A nanobody against a Sphingobacterium cupin protein

The surface this nanobody covers is mostly the target's C-terminal loop, where hydrophobic side chains alternate with polar and charged ones, together with parts of nearby strands and loops. The target is a quercetin dioxygenase-like cupin family protein from Sphingobacterium. Nothing here is measured: structures and binding effects alike are computed predictions.

Target sequence: MKFSKIKSTLILLLMLLSFSCKAQKNIIQREDLQHIILDQHLHQVEMQKITLKKAQKAPAHFHPCPVIGFVVEGEITFEIAGQKPKLLQSGDSFYEPKNVKILMFNNNSQIREAKFIAIYLKEDNEKSIQILDFVK

Starting nanobody: QVQLQESGGGLVQSGGSLRLSCAASRNDDYFQLGGWYRQAPGNQRELVASIVDDDNIKYVDSVKGRFTISRDIAENTVYLQMNSLNPEDTAVYYCKGLDLEFFEITDYWGKGTQVTVSS

Modelled complex:
Amino acid sequence: MKFSKIKSTLILLLMLLSFSCKAQKNIIQREDLQHIILDQHLHQVEMQKITLKKAQKAPAHFHPCPVIGFVVEGEITFEIAGQKPKLLQSGDSFYEPKNVKILMFNNNSQIREAKFIAIYLKEDNEKSIQILDFVK
Amino acid sequence: QVQLQESGGGLVQSGGSLRLSCAASRNDDYFQLGGWYRQAPGNQRELVASIVDDDNIKYVDSVKGRFTISRDIAENTVYLQMNSLNPEDTAVYYCKGLDLEFFEITDYWGKGTQVTVSS
Repeated sequence: MKFSKIKSTLILLLMLLSFSCKAQKNIIQREDLQHIILDQHLHQVEMQKITLKKAQKAPAHFHPCPVIGFVVEGEITFEIAGQKPKLLQSGDSFYEPKNVKILMFNNNSQIREAKFIAIYLKEDNEKSIQILDFVK
Repeated sequence: QVQLQESGGGLVQSGGSLRLSCAASRNDDYFQLGGWYRQAPGNQRELVASIVDDDNIKYVDSVKGRFTISRDIAENTVYLQMNSLNPEDTAVYYCKGLDLEFFEITDYWGKGTQVTVSS
């Protein structure tokens, strides 16, 4: 009776382990990066891989079209006017709304490049970038 | 290479008007046209007006209310309407464009057009 009870307990434990393994699914893992609602006509989409050299800083600018993207390698300090600066790392995404001032888009590393993908969502033949000041 | 061509300068009496034009030979996504500067003899070149878009226009105080900067994006041309001119507006007027490729800024200047305002 004790030996039979141990054998039955072991069989039940093996069935629970087998059921647990069999219940495990090959689930596609999803991580939301950006969810943006745009009510615009889309005429063209342009995608670029951009490299910032070590210590390279973008001038303060805006885009006449929405821009989305993500960091491929390195780190970027990103600041939209009126928001706190963010440190974007590899795999982090960003959204630059149409005509919103971008104060910082900088690679502050003294030793490493940064690379990112930018996707321009154009309604027409807009310029890709405009600088805020003509004065250096 | 980029060429900027100013026109519309000349001799005018005090209280008169002139319209300057600047056409650029380059009109792509990374070229930004929209600055007027002037240089009187013996002085440094100074900003007169700049336009980034309809909501981002700047003027030096001495020309506010008298000068109007505008642009025609399709013609790749920037204008400076100069009204109520006085002798202190006498200068060579230059237009400025910027090359923004790869987040590197390169300045491009026109050859200039003379504006002379007589008493």

Numbering is sequential along each chain and follows no antibody scheme. Every substitution is in the binder, and each variant is built on and compared with the incumbent, the best design so far.

1. Binder G34, in CDR1, only grazes target F134. Hypothetically, would G34→R make the nanobody worse at binding or better? Prediction: Far worse. The variant cannot be placed reliably on the target. A long, charged arginine may find no room where glycine lies beside the aromatic ring.

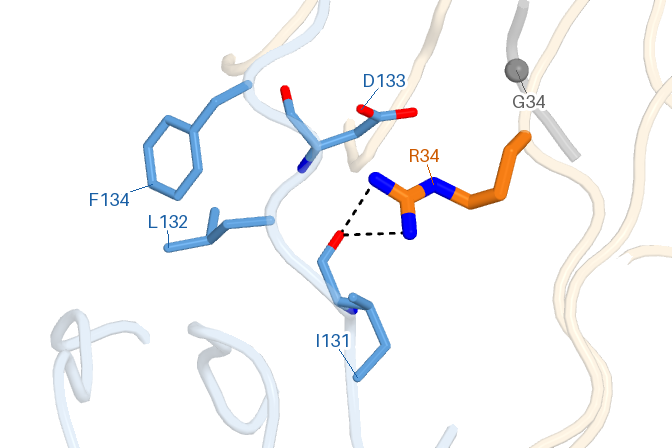
G34→R is shown near target I131, L132, D133 and F134, with the old residue gray, the new one orange and the target's residues blue. Only one of the repeated predictions is pictured each time, with dashes for its possible hydrogen bonds; the text counts only contacts that most of the models share.

2. In CDR1, binder D29 forms a salt bridge with target K122, rests against K127 and S128, and lies near the like-charged E46. Binder Y30 hydrogen-bonds to target Q48 and leans on S128 and I129. How do D29→E and Y30→L affect recognition? Prediction: Recognition suffers greatly, and no dependable bound arrangement emerges. Leucine cannot supply tyrosine's hydrogen bond, though the longer acid could also contribute.

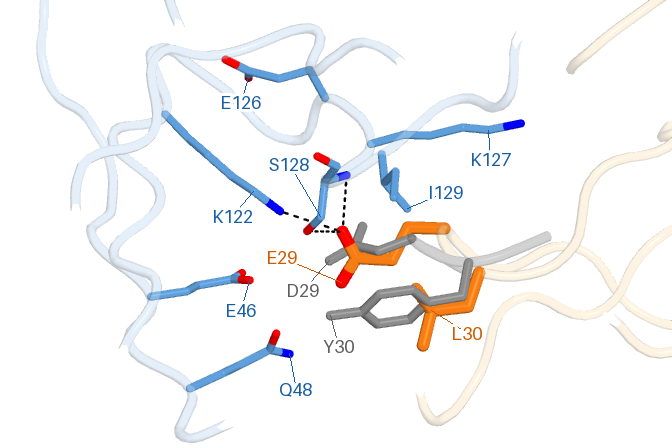
D29→E and Y30→L are shown with target E46, Q48, K122 and E126 through I129.

3. Binder Q32, also in CDR1, lies against target Q130 and F134 and hydrogen-bonds to the I131 backbone, while binder D29 pairs with target K122. Do D29→Y and Q32→I make a weaker binder? Prediction: Yes, a much weaker one, with no trustworthy placement. Removing a salt bridge and a hydrogen bond together is a plausible cause.

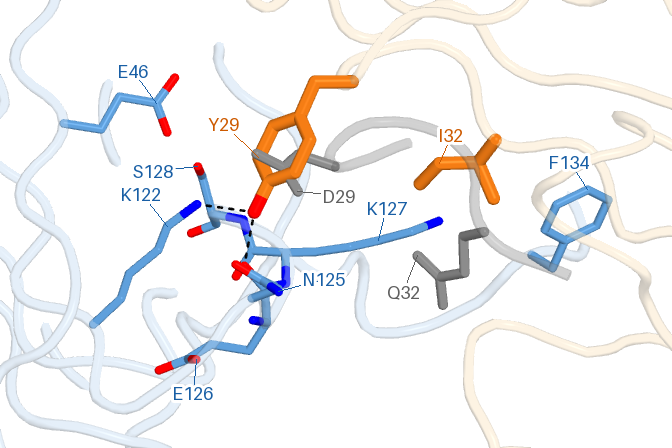
D29→Y and Q32→I are shown with target residues including K122, K127, S128 and F134.

4. Binder N27 and Y30, in CDR1, hydrogen-bond to target K127 and Q48 respectively. Would N27→R and Y30→K compromise the hold? Prediction: Yes, likely so. The bound geometry is uncertain, but two new positive charges may sit poorly near the target's K127.

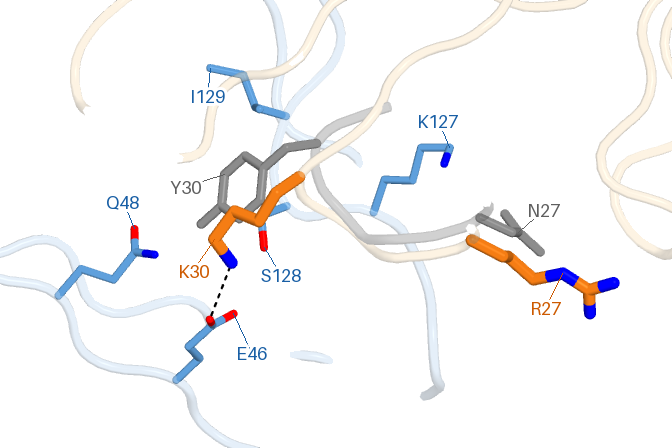
N27→R and Y30→K are shown with target E46, Q48, K127, S128 and I129.

5. Binder I51, in CDR2, brushes target F134, and binder I105, in CDR3, rests on target P59 and I131. Would I51→S with I105→V make binding worse or better? Prediction: Worse, with no reliable placement. Valine may reach the hydrophobic patch less well, and serine may weaken the nanobody's own packing.

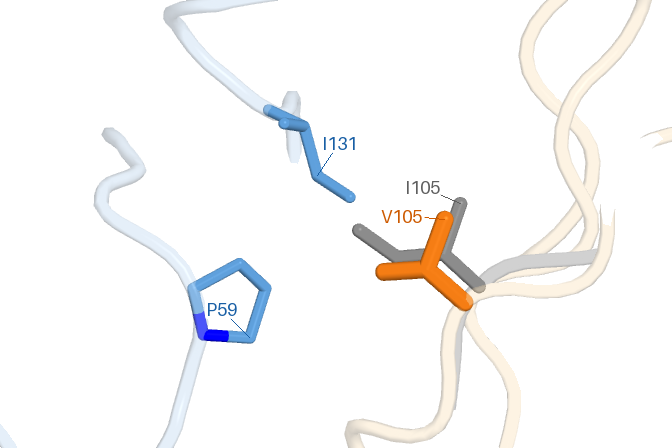
I105→V is shown with target P59 and I131.

6. Binder D28, in CDR1, hydrogen-bonds through its backbone to target K127. What does D28→S do to recognition? Prediction: Recognition improves, and this variant becomes the incumbent. Serine keeps the backbone bond, which needs no acidic side chain, while binder D29 stops pressing against target S128. These contacts do not explain the gain.

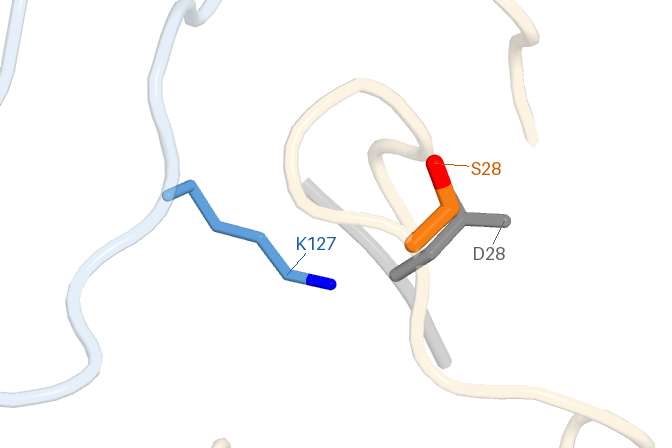
D28→S is shown with target K127.

7. Binder Q32 now contacts target Q130, I131 and F134 and still bonds to the I131 backbone. Binder K58, in CDR2, forms a salt bridge with target D133. Do Q32→H and K58→R weaken binding? Prediction: Yes, greatly, and no convincing complex results. Arginine keeps the charge, so suspicion falls on histidine failing to reproduce glutamine's hydrogen bond, though neither is tested alone.

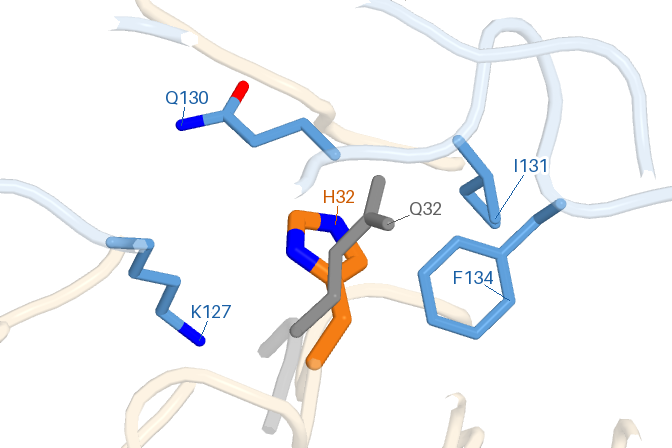
Q32→H is shown with target K127, Q130, I131 and F134.

8. Binder K58 pairs with target D133, and binder K96, in CDR3, lies against target F134. Would K58→E and K96→R loosen the hold? Prediction: Yes, probably. E58 makes no lasting contact, while R96 hydrogen-bonds to the F134 backbone and binder V52 gains contact with F134. Losing the salt bridge may outweigh those additions.

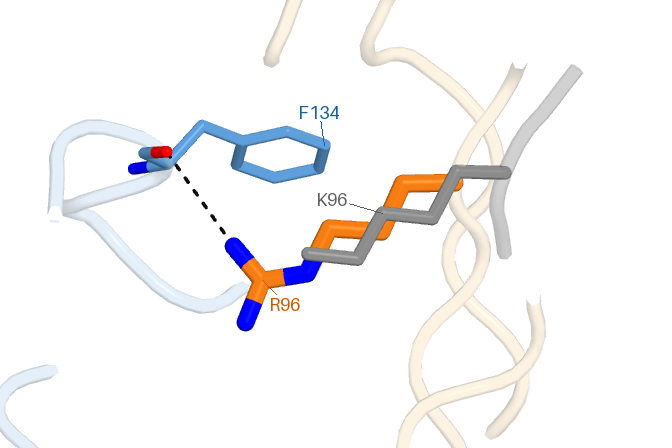
K96→R is shown with target F134.

9. Binder Y30 engages target Q48, S128 and I129, and binder S50, in CDR2, touches target F134. Would Y30→V with S50→G leave binding worse or better? Prediction: Far worse, with no credible bound position. Both side chains shrink, which probably costs surface contact as well as the bond to Q48.

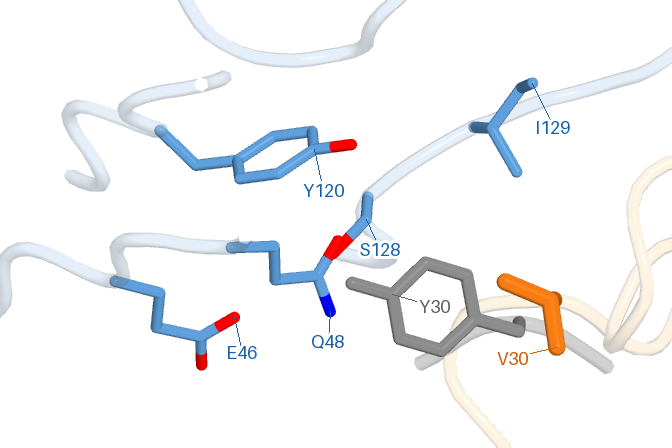
Y30→V is shown with target E46, Q48, Y120, S128 and I129.

10. The backbone of binder F31, in CDR1, bonds to target K127, and binder F103, in CDR3, rests on target L52. How does recognition respond to F31→I and F103→Y? Prediction: It improves, and both substitutions join the incumbent. Y103 hydrogen-bonds to the target's T51 backbone, lies against K53 and Q56, and bonds to Q56 through its own backbone. I31 only skims K127, but binder D29, N76 and K96 gain hydrogen bonds to target S128, K127 and the F134 backbone respectively. Tyrosine's hydroxyl plausibly anchors CDR3, although the credit belongs to the pair.

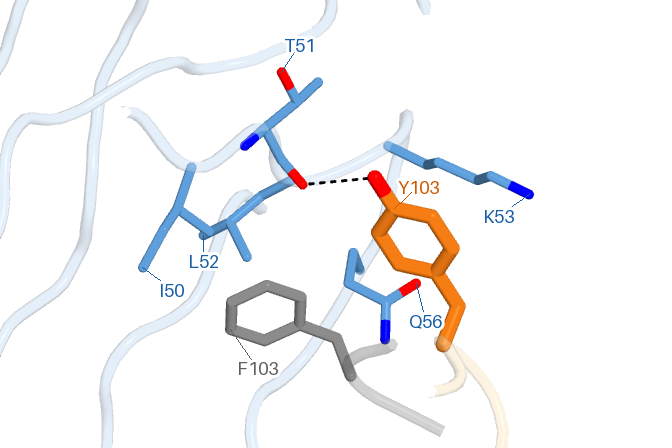
F103→Y is shown with target I50, T51, L52, K53 and Q56.

11. Binder D29 pairs with target K122, bonds to S128 and sits near E46, while binder I31 hardly reaches target K127. Do D29→A and I31→W make a weaker binder? Prediction: No, a stronger one, and both are carried forward. A29 bonds backbone to backbone with S128, the W31 backbone bonds to target Q130, and binder L100 gains contact with Q130. The salt bridge goes, as do contacts from binder R71, I73 and N76. Relief of repulsion from E46, or a better-seated CDR1, may more than compensate.

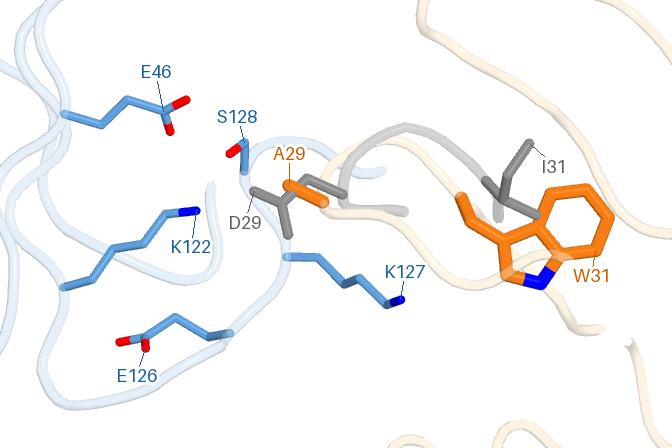
D29→A and I31→W are shown with target E46, K122, E126, K127 and S128.

12. Binder L100, in CDR3, lies along target I129, Q130 and I131. Is L100→I likely to compromise the hold? Prediction: Yes. I100 trades Q130 for target P59, and binder Y103 gives up its T51 bond and K53 contact for target L52, A58 and F116. Branching nearer the backbone may shift the loop.

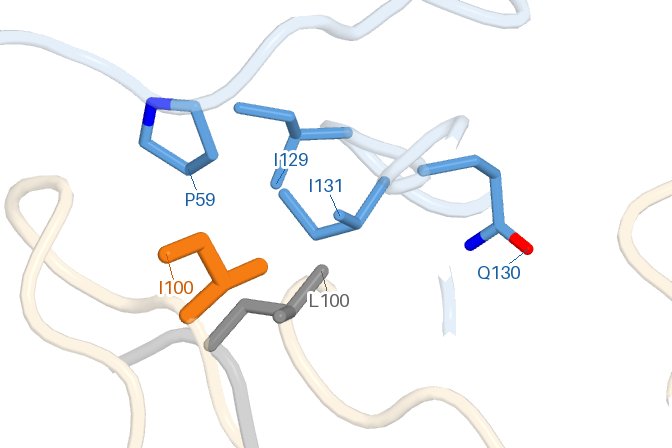
L100→I is shown with target P59, I129, Q130 and I131.

13. Binder N56, in CDR2, makes only glancing contact with target L132. Would N56→L make binding worse or better? Prediction: Worse. Leucine does settle against L132, but binder Y103 loses its bond to the target's T51 backbone. That loss may matter more, though the contacts do not show how it arises.

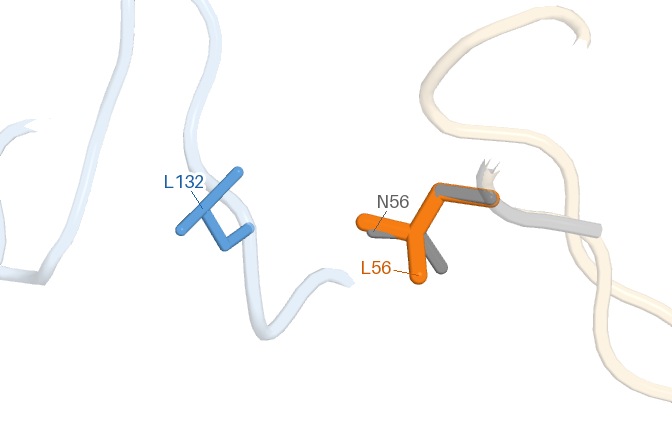
N56→L is shown with target L132.

14. Binder K58 now scarcely meets target D133, while binder Y103 bonds to target T51 and rests on K53 and Q56. What effect do K58→E and Y103→G have on recognition? Prediction: Recognition suffers badly. E58 just brushes target V135, G103 keeps no stable contact, and binder L100 leaves target Q130. Losing the tyrosine probably unmoors CDR3, and an acid near D133 may add to the cost.

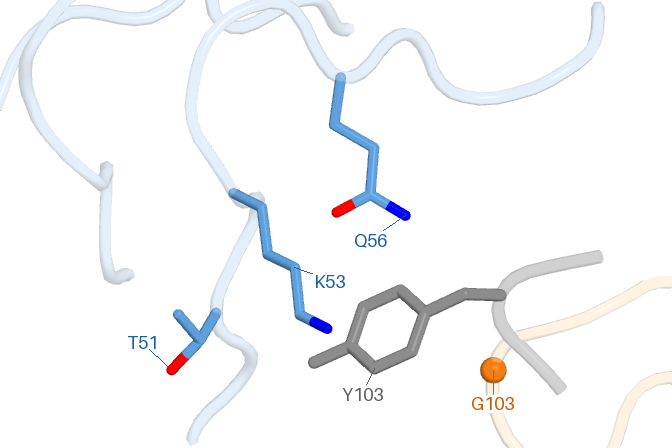
Y103→G is shown with target T51, K53 and Q56.

15. Binder L100 covers target I129 through I131, and binder I105 touches target P59 and K136. Do L100→F and I105→V weaken the binder? Prediction: Yes, by a wide margin. F100 exchanges Q130 for P59, and V105 only grazes P59 and I131. Binder Y103 moves from target T51 and K53 toward L52 and A58, gaining a backbone bond to Q56. A displaced loop and thinner packing probably combine.

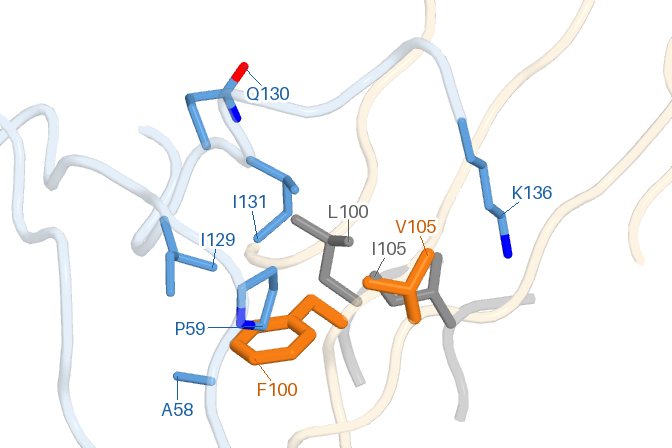
L100→F and I105→V are shown with target A58, P59, I129, Q130, I131 and K136.

The best design is variant 11, which differs from the start by D28→S, D29→A, F31→W and F103→Y. It is predicted to bind far better than the starting nanobody, and its interface is modelled with confidence.

Final sequence: QVQLQESGGGLVQSGGSLRLSCAASRNSAYWQLGGWYRQAPGNQRELVASIVDDDNIKYVDSVKGRFTISRDIAENTVYLQMNSLNPEDTAVYYCKGLDLEFYEITDYWGKGTQVTVSS

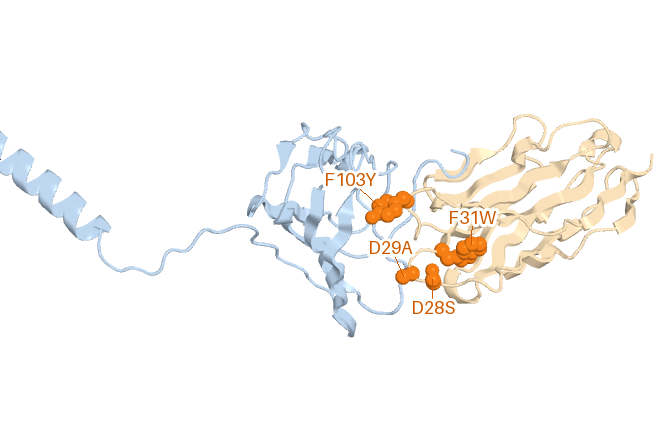
The whole final complex is shown with the target pale blue, the binder pale orange and the side chains that differ from the start as orange spheres.

What does this target want from a binder? The predictions favor one that follows target K127 through K136, with hydrogen bonds at the beginning of that stretch and mostly hydrophobic packing farther along. In CDR1 they favor small, uncharged residues at 28 and 29 alongside tryptophan at 31, all bonding through their backbones. They also favor keeping binder Y30 and Q32, whose side chains bond to target Q48 and the I131 backbone, although neither is replaced alone. Binder Q32, S50, K96 and L98 surround target F134, and binder D107 pairs with target K136. In CDR3, leucine at 100, tyrosine at 103 and isoleucine at 105 fare best, with the tyrosine reaching the target's T51 backbone.

The predictions disfavor arginine at binder position 34, leucine at 56 and isoleucine at 100. On the evidence of paired substitutions, they also disfavor positive charges at 27 and 30, an acid at 58, phenylalanine at 100 and smaller residues at 103 or 105. Added hydrophobic contact appears to be a poor trade when it costs the bond between binder Y103 and target T51.